# Substitutions in a minibinder against cyclic pyranopterin monophosphate synthase

The starting design is a helical minibinder of 89 residues that cannot be placed with confidence on its target, cyclic pyranopterin monophosphate synthase from Syntrophomonas wolfei subsp. wolfei. All structures and binding effects described here come from computed models of the complex, not from measurement.

Target sequence: MNFTHINEQGYARMVDVSSKNDSERIAIAQAIVKMQPETMGKIRDGAIKKGDVLGVAQIAGIMGAKQTSALIPMCHPLNLTSVNLEFAFDEVNASIIIEAEVKTTGKTGVEMEAITAVSVAALTIYDMSKAVDRWMEITDIKLLEKSGGKSGHLVRD

Starting binder sequence: SKYASMSPEELIKALREALRAGDLDEAARAALQAYEVSVEKKSPELLNEVIRIVRAAGKSADEDKGKGKDEDEKEFSLIAKLFKKVLGV

Predicted starting complex, target first:
Amino acid sequence: MNFTHINEQGYARMVDVSSKNDSERIAIAQAIVKMQPETMGKIRDGAIKKGDVLGVAQIAGIMGAKQTSALIPMCHPLNLTSVNLEFAFDEVNASIIIEAEVKTTGKTGVEMEAITAVSVAALTIYDMSKAVDRWMEITDIKLLEKSGGKSGHLVRD
Amino acid sequence: SKYASMSPEELIKALREALRAGDLDEAARAALQAYEVSVEKKSPELLNEVIRIVRAAGKSADEDKGKGKDEDEKEFSLIAKLFKKVLGV
């Protein structure tokens, strides 16, 4: 078992979190849903039979962020102060890019909540569109950025 | 709690009335109940109607303002405002 107060990097991280107490914690995550160009057009134009794909995905992502601790056993419940999802169409690669920004005030970061939000939104896009595009691919579920406290601002290259 | 006994048609009526009155707390309660009913029934029709109604109400509010200097406060979508209330924030 590797405890952090003897490990220089881990010790510094523990001390920073405990000594700062509550601060604004922010995380930004991304997911990509690849599809046929025609499917993306139908989603953009509101032509999917099951309804407003991005509207439902937005709701699902917000609810997913809230329910992260129910799904990921080692995540503790957090009181989120903000969950925002944005969707962008990538015409060149025929895909929908999902970005979630999650915020809380506290000692623990919200990277898992952001990752869960984009994951659930991506699953919802897939589910609502699968009748017209059976072989969509969810890819690139990843953390883009996290910040909080005076020592913690990390951005993915 | 009064929303839990409402039919889908009653929920839609309550949502429209709450939005017309500018009562976002009541609109959020109706929208949340419609979400839960849609999940329980595995039927998207009620939730899609809620989204359509809320988007239309949000568009009307933005057109009346005629400004964009508070975009983060607008959240682009009234949907996000309503469902943030169920997060307890």

Each variant is made from the best design so far, called the baseline, and compared with it. Target residues are always identified as such, and all others belong to the binder.

## p.Phe83Met

The substitution p.Phe83Met in helix 4 is predicted to disfavor binding to the target. It exchanges a rigid aromatic ring for a flexible thioether. Neither design docks reliably, so contacts cannot explain the decline, and Phe83 stays.

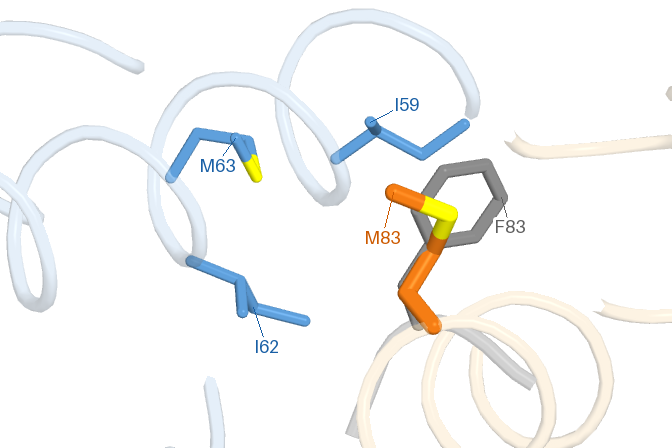
Close-up of p.Phe83Met, with the old side chain in gray, the new one in orange and target Ile59, Ile62 and Met63 in blue. Here and below, any dashes link polar atoms that lie close in one sampled model; the discussion ignores those that don't recur across predictions.

## p.Lys42Gly and p.Asn48Thr

For p.Lys42Gly with p.Asn48Thr, the computed effect on binding is unfavorable. A loop loses a positive charge and gains flexibility, while helix 3 trades an amide for a branched, hydroxyl-bearing side chain. The binder's placement remains uncertain and neither substitution can be singled out. Both are dropped.

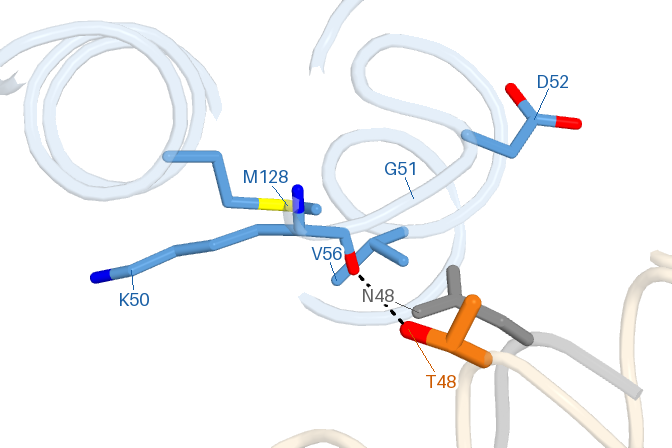
The p.Asn48Thr site with target Lys50, Gly51, Asp52, Val56 and Met128.

## p.Val89Ile

With p.Val89Ile, predicted binding holds about steady. The slightly longer side chain at the binder's C terminus rests against target Leu80, Thr81 and Ser82. Although contacts can now be described, they bring no clear advantage, and the starting design remains the baseline.

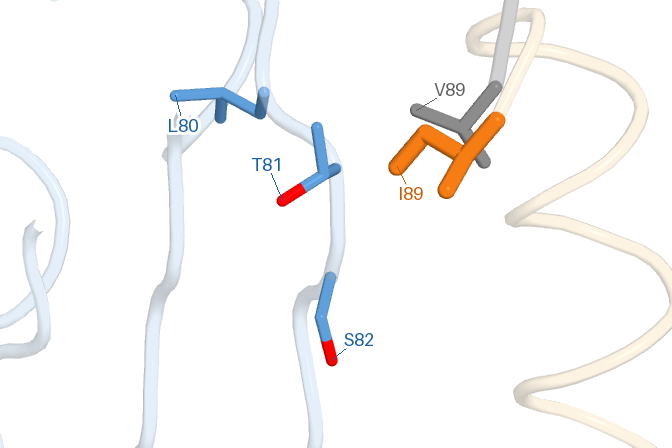
The p.Val89Ile site with target Leu80, Thr81 and Ser82.

## p.Arg20Lys and p.Asn48Arg

The expected effect of p.Arg20Lys with p.Asn48Arg on affinity is detrimental. The first preserves a positive charge in helix 1, and the second puts a long cation in place of a short, neutral amide in helix 3. There is no dependable docking from which to read a cause, and neither is kept.

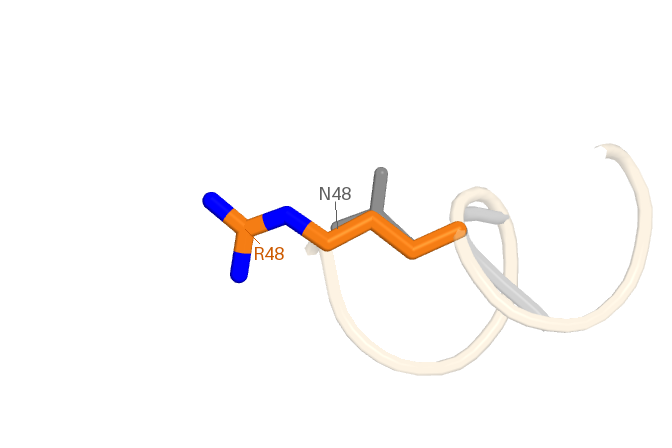
The p.Asn48Arg site, with the old binder laid onto the new pose and no target residue near enough to draw.

## p.Lys84Arg and p.Val89Ile

As a result of p.Lys84Arg and p.Val89Ile, the binder gains predicted affinity. Arg84 in helix 4 forms a hydrogen bond with target Asn84, while Ile89 again lies against target Leu80, Thr81 and Ser82.

Because p.Val89Ile alone is neutral, the gain appears to need the arginine, either by itself or in cooperation with isoleucine. Its guanidinium group offers more hydrogen-bonding directions than lysine's amine, which may help it engage the target's strand. This variant becomes the baseline.

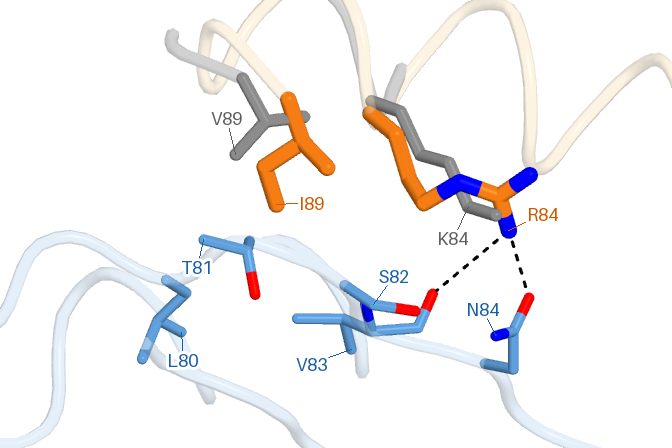
The p.Val89Ile and p.Lys84Arg sites with target Leu80 through Asn84.

## p.Phe76Gln

In the binding region of helix 4, p.Phe76Gln probably disfavors binding, according to the prediction. Phe76 lies against target Leu54 and Gln58. Glutamine stays in contact with target Gln58 and hydrogen-bonds to it, but gives up the leucine, and Leu87 separates from target Ile62. The new bond may not repay the lost nonpolar contact. Phe76 stays.

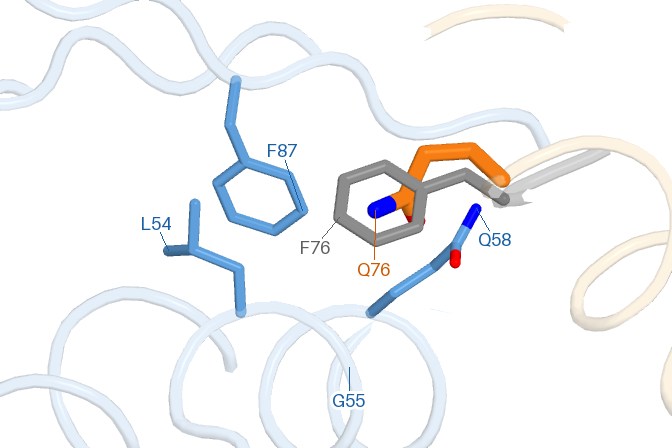
The p.Phe76Gln site with target Leu54, Gly55, Gln58 and Phe87.

## p.Ala80Tyr

The modelled effect of p.Ala80Tyr on binding is strongly unfavorable. Ala80 in helix 4 only grazes target Gln58 and Ile62, and with tyrosine there the binder no longer docks reliably. Light contact need not mean a roomy pocket: a large, rigid ring may be the wrong shape for this space. The substitution is dropped.

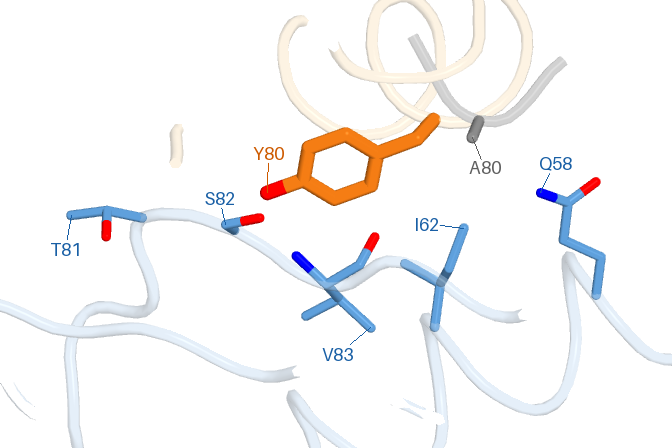
The p.Ala80Tyr site with target Gln58, Ile62, Thr81, Ser82 and Val83.

## p.Ala80Met and p.Ile89Val

With p.Ala80Met and p.Ile89Val, predicted binding worsens greatly. Methionine adds nonpolar length near target Gln58 and Ile62, while valine shortens the side chain that meets target Leu80, Thr81 and Ser82. The complex loses its well-defined arrangement. Either substitution could contribute, and the baseline stands.

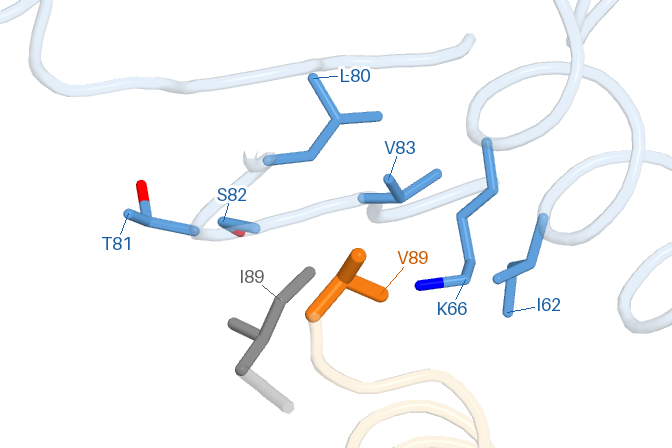
The p.Ile89Val site with target Ile62, Lys66 and Leu80 through Val83.

## p.Tyr35Phe and p.Ala80Phe

Together, p.Tyr35Phe and p.Ala80Phe are expected to be highly detrimental to affinity. Tyr35 in helix 2, which leans on target Ile59 and Met63, loses its hydroxyl, and position 80 again receives a ring. Docking becomes uncertain. The resemblance to p.Ala80Tyr casts suspicion on Phe80, although the hydroxyl's role is not separately tested. Neither is kept.

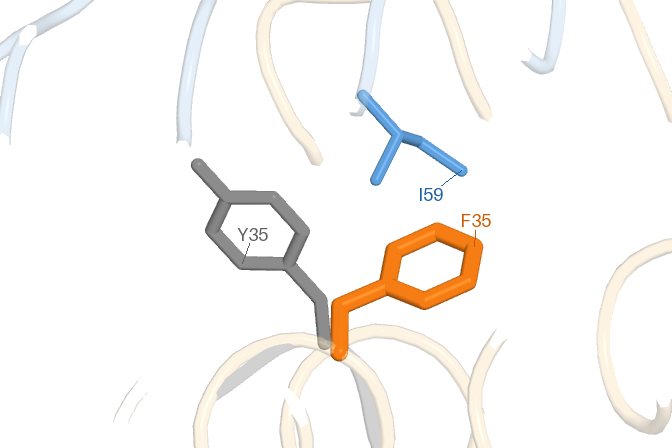
The p.Tyr35Phe site with target Ile59, the old binder laid onto the new pose.

## p.Asn48Thr and p.Ile79Gln

As a result of p.Asn48Thr and p.Ile79Gln, much predicted affinity is lost. In the baseline, Asn48 hydrogen-bonds to the backbone of target Lys50 and Asp52 and sits against target Gly51, while Ile79 meets target Ile59.

The variant has no trustworthy placement. Threonine may be unable to reproduce the amide's bonds to the loop, and glutamine brings polarity to a hydrophobic contact. Either could matter, and both are dropped.

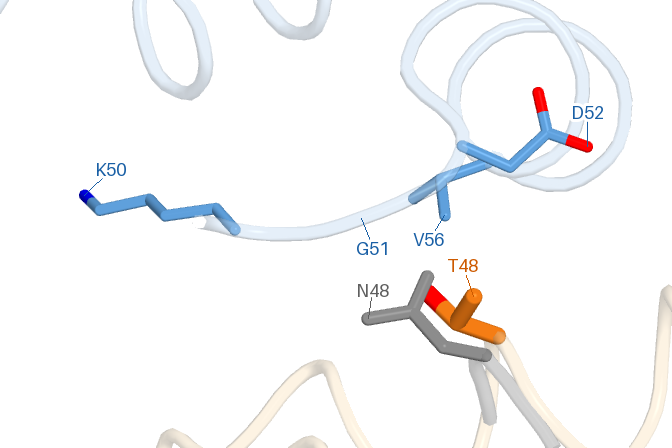
The p.Asn48Thr site with target Lys50, Gly51, Asp52 and Val56.

## p.Val54Leu and p.Lys69Gly

The pair p.Val54Leu and p.Lys69Gly has a roughly neutral influence on modelled binding. Neither position 54 in helix 3 nor position 69 in a loop touches the target consistently, before or after.

Elsewhere, Pro44 meets target Lys50 and Glu73 meets target Asn84, but Glu75 approaches the like charge of target Glu86. Target Asp52 loses its contact with Ile51 and its salt bridge with Arg55, and Phe76 leaves target Leu54. These shifts bring no net benefit, and the baseline stands.

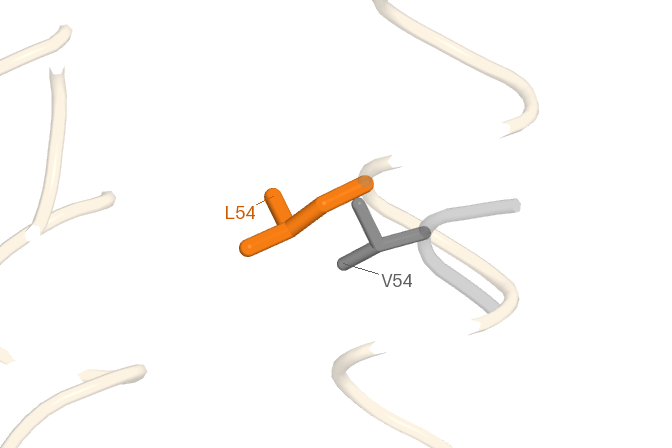
The p.Val54Leu site, with no target residue near enough to draw.

## p.Tyr35Phe and p.Phe76Asn

For p.Tyr35Phe with p.Phe76Asn, the computed effect is strongly unfavorable. The ring beside target Ile59 and Met63 loses its hydroxyl, and a short amide replaces the ring beside target Leu54 and Gln58. The binder can no longer be placed reliably. Both variants containing Phe35 fare badly, but each carries another substitution that could be responsible. The baseline is unchanged.

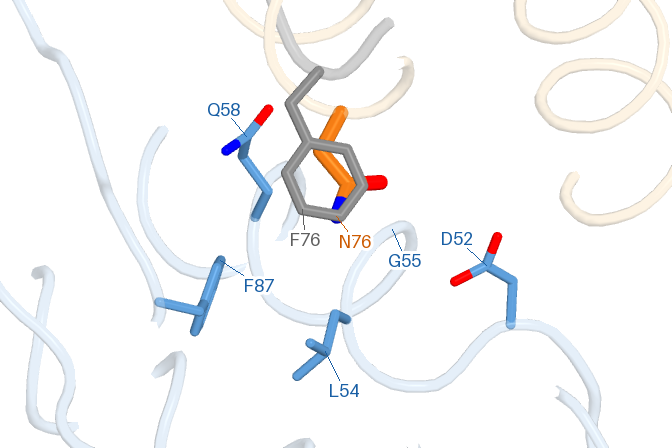
The p.Phe76Asn site with target Asp52, Leu54, Gly55, Gln58 and Phe87.

## p.Leu32Tyr

With p.Leu32Tyr, predicted binding improves. Leu32 in helix 2 makes no consistent contact, whereas tyrosine reaches target Met63. Aromatic rings pair well with methionine's polarizable sulfur, which plausibly explains the benefit.

The C-terminal region also adjusts. Leu87 trades its packing against target Ile62 and Lys66 for a backbone hydrogen bond to that lysine, which Ile89 now touches too. Tyr32 joins Arg84 and Ile89 in the new baseline.

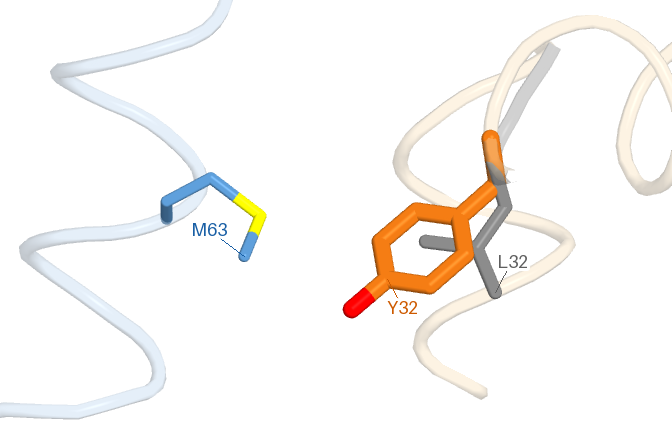
The p.Leu32Tyr site with target Met63.

## p.Phe76Gln and p.Ala80Gly

Essentially no effect on affinity is expected from p.Phe76Gln with p.Ala80Gly. In this baseline Phe76 has no stable partner, so there may be less to lose by replacing it. Gln76 hydrogen-bonds to target Ser82 and rests against target Asn84. Gly80, like alanine, only brushes target Gln58 and Ile62. Neither substitution is carried forward.

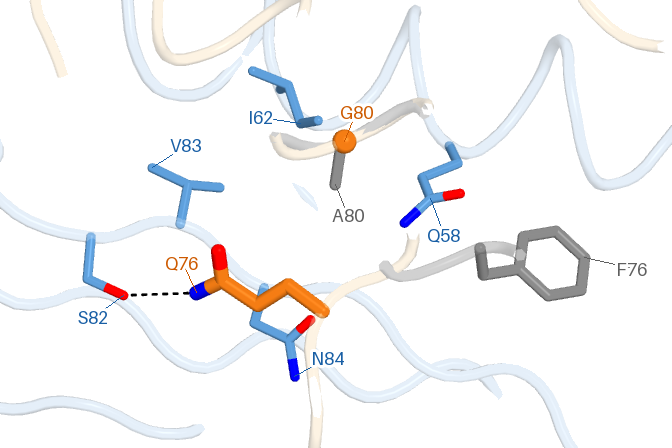
The p.Phe76Gln and p.Ala80Gly sites with target Gln58, Ile62 and Ser82 through Asn84, the old binder laid onto the new pose.

## p.Ala80Gln and p.Ile89Trp

As a result of p.Ala80Gln and p.Ile89Trp, the binder gains a great deal of predicted affinity. Where alanine hardly reaches the target, Gln80 fits against target Gln58 and Asn84 and hydrogen-bonds to the backbone of target Leu85. Trp89 gives up isoleucine's packing against target Lys66 and Leu80 through Val83, and instead bonds to that lysine through its backbone.

Phe83 also gains contact with target Ile62. Val86 takes over from Leu87 against target Met63 and makes its own backbone hydrogen bond to target Lys66.

A flexible side chain with a polar tip may suit position 80 in a way that rings and methionine do not, but the credit cannot be divided between the two substitutions. Both enter the baseline.

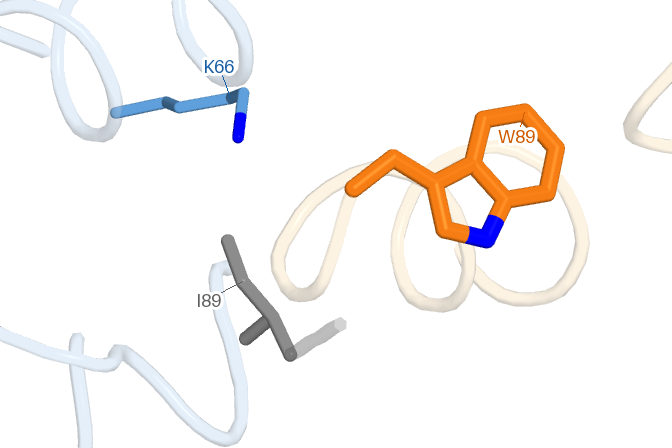
The p.Ile89Trp site with target Lys66, the old binder laid onto the new pose.

## p.Gln80Gly and p.Trp89Ile

Within the binding region, p.Gln80Gly with p.Trp89Ile is predicted to disfavor binding strongly. Glycine loses the bond to target Leu85 and only skims target Gln58 and Ile62, while Ile89 returns to target Leu80 through Val83. The contacts just gained by Phe83 and Val86 disappear.

Phe76 now meets target Gly55, and Arg84 touches target Ile62 and bonds to the backbone of target Val83, apparently without compensating. The result supports Gln80 and Trp89 as a pair, and both stay.

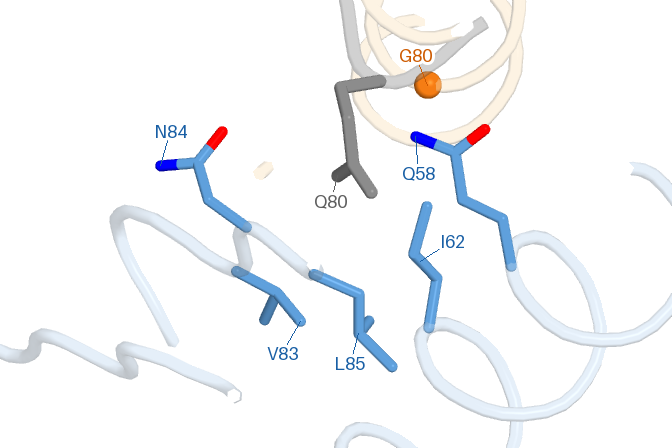
The p.Gln80Gly site with target Gln58, Ile62, Val83, Asn84 and Leu85.

## p.Phe76Leu

The computed effect of p.Phe76Leu on binding is about null. In this baseline the ring lies against target Leu54, Gln58 and Phe87, whereas leucine merely grazes target Asn84. Tyr32 also leaves target Met63, and Trp89 loses its bond to target Lys66.

In exchange, Ser77 hydrogen-bonds to target Gln58, Gln80 settles against target Leu85, and Leu87 meets target Lys66. These gains may offset the losses. Phe76 is retained.

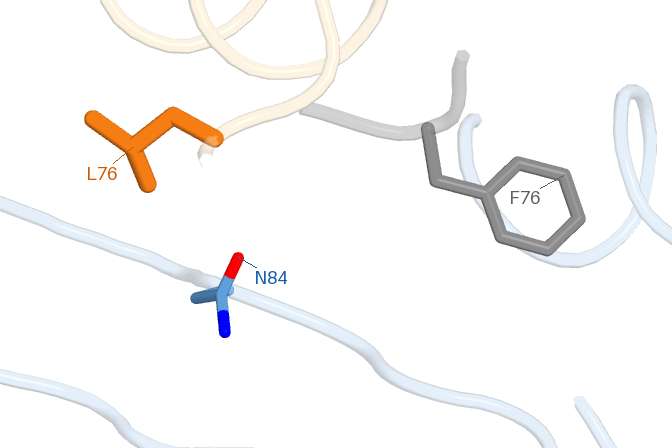
The p.Phe76Leu site with target Asn84, the old binder laid onto the new pose.

## p.Pro44Gln and p.Lys69Tyr

With p.Pro44Gln and p.Lys69Tyr, predicted binding worsens sharply. Direct contacts do not explain this: position 44 in helix 3 touches target Lys50 either way, and loop position 69 has no steady partner.

Elsewhere, Asn48 loses contact with target Gly51, Phe76 moves from target Gln58 to target Asn84, Ser77 bonds to target Gln58, and Glu75 nears the like charge of target Glu86. An indirect shift of the interface may be responsible. Neither substitution is kept.

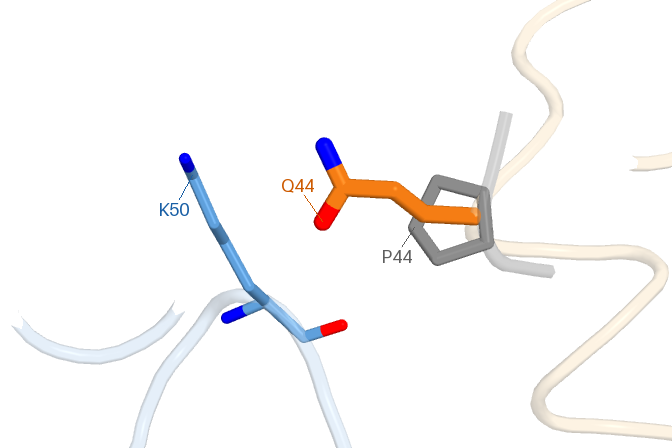
The p.Pro44Gln site with target Lys50.

## The resulting design

The best design overall carries p.Leu32Tyr, p.Ala80Gln, p.Lys84Arg and p.Val89Trp. It is predicted to bind far better than the starting design, and its interface is modelled with moderate confidence.

Final binder sequence: SKYASMSPEELIKALREALRAGDLDEAARAAYQAYEVSVEKKSPELLNEVIRIVRAAGKSADEDKGKGKDEDEKEFSLIQKLFRKVLGW

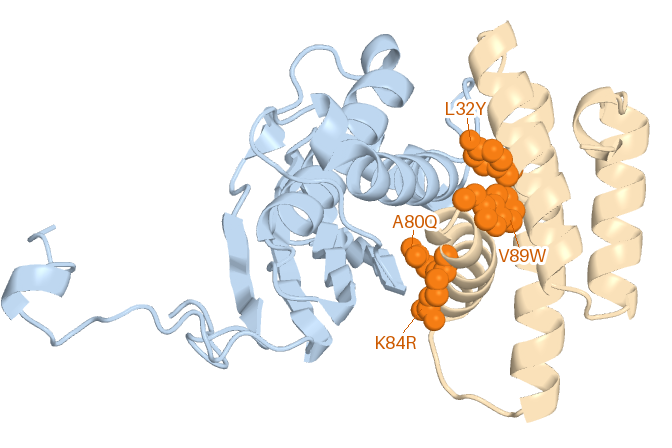
The whole final complex, with the target in pale blue, the binder in pale orange and the side chains that differ from the start as orange spheres.

## What this target wants from a binder

The predictions favor nonpolar and aromatic cover along the target's helix. Tyr32, Tyr35 and Val86 meet target Met63, while Tyr35, Ile51, Ile79 and Phe83 gather around target Ile59. Leu47 covers target Val56, and Leu87 reaches across to target Leu80, Ser82 and Val83. The clearest single gain comes from tyrosine at position 32.

Around this patch, the models favor polar groups with specific partners. The amides of Asn48 and Gln80 bond to the target's backbone, Arg55 pairs with target Asp52, and the backbones of Val86 and Trp89 engage target Lys66. Gln80 and Trp89 are best kept together. Arg84 appears to help when introduced, although it makes no steady contact in the final model.

The predictions argue against tyrosine at position 80 and methionine at 83. Evidence from paired substitutions also counsels caution with phenylalanine or methionine at 80, with tyrosine at 69, and with replacing Tyr35, Pro44, Asn48 or Ile79. Position 76 tolerates leucine in the final background, but no replacement tried there improves on phenylalanine's predicted binding.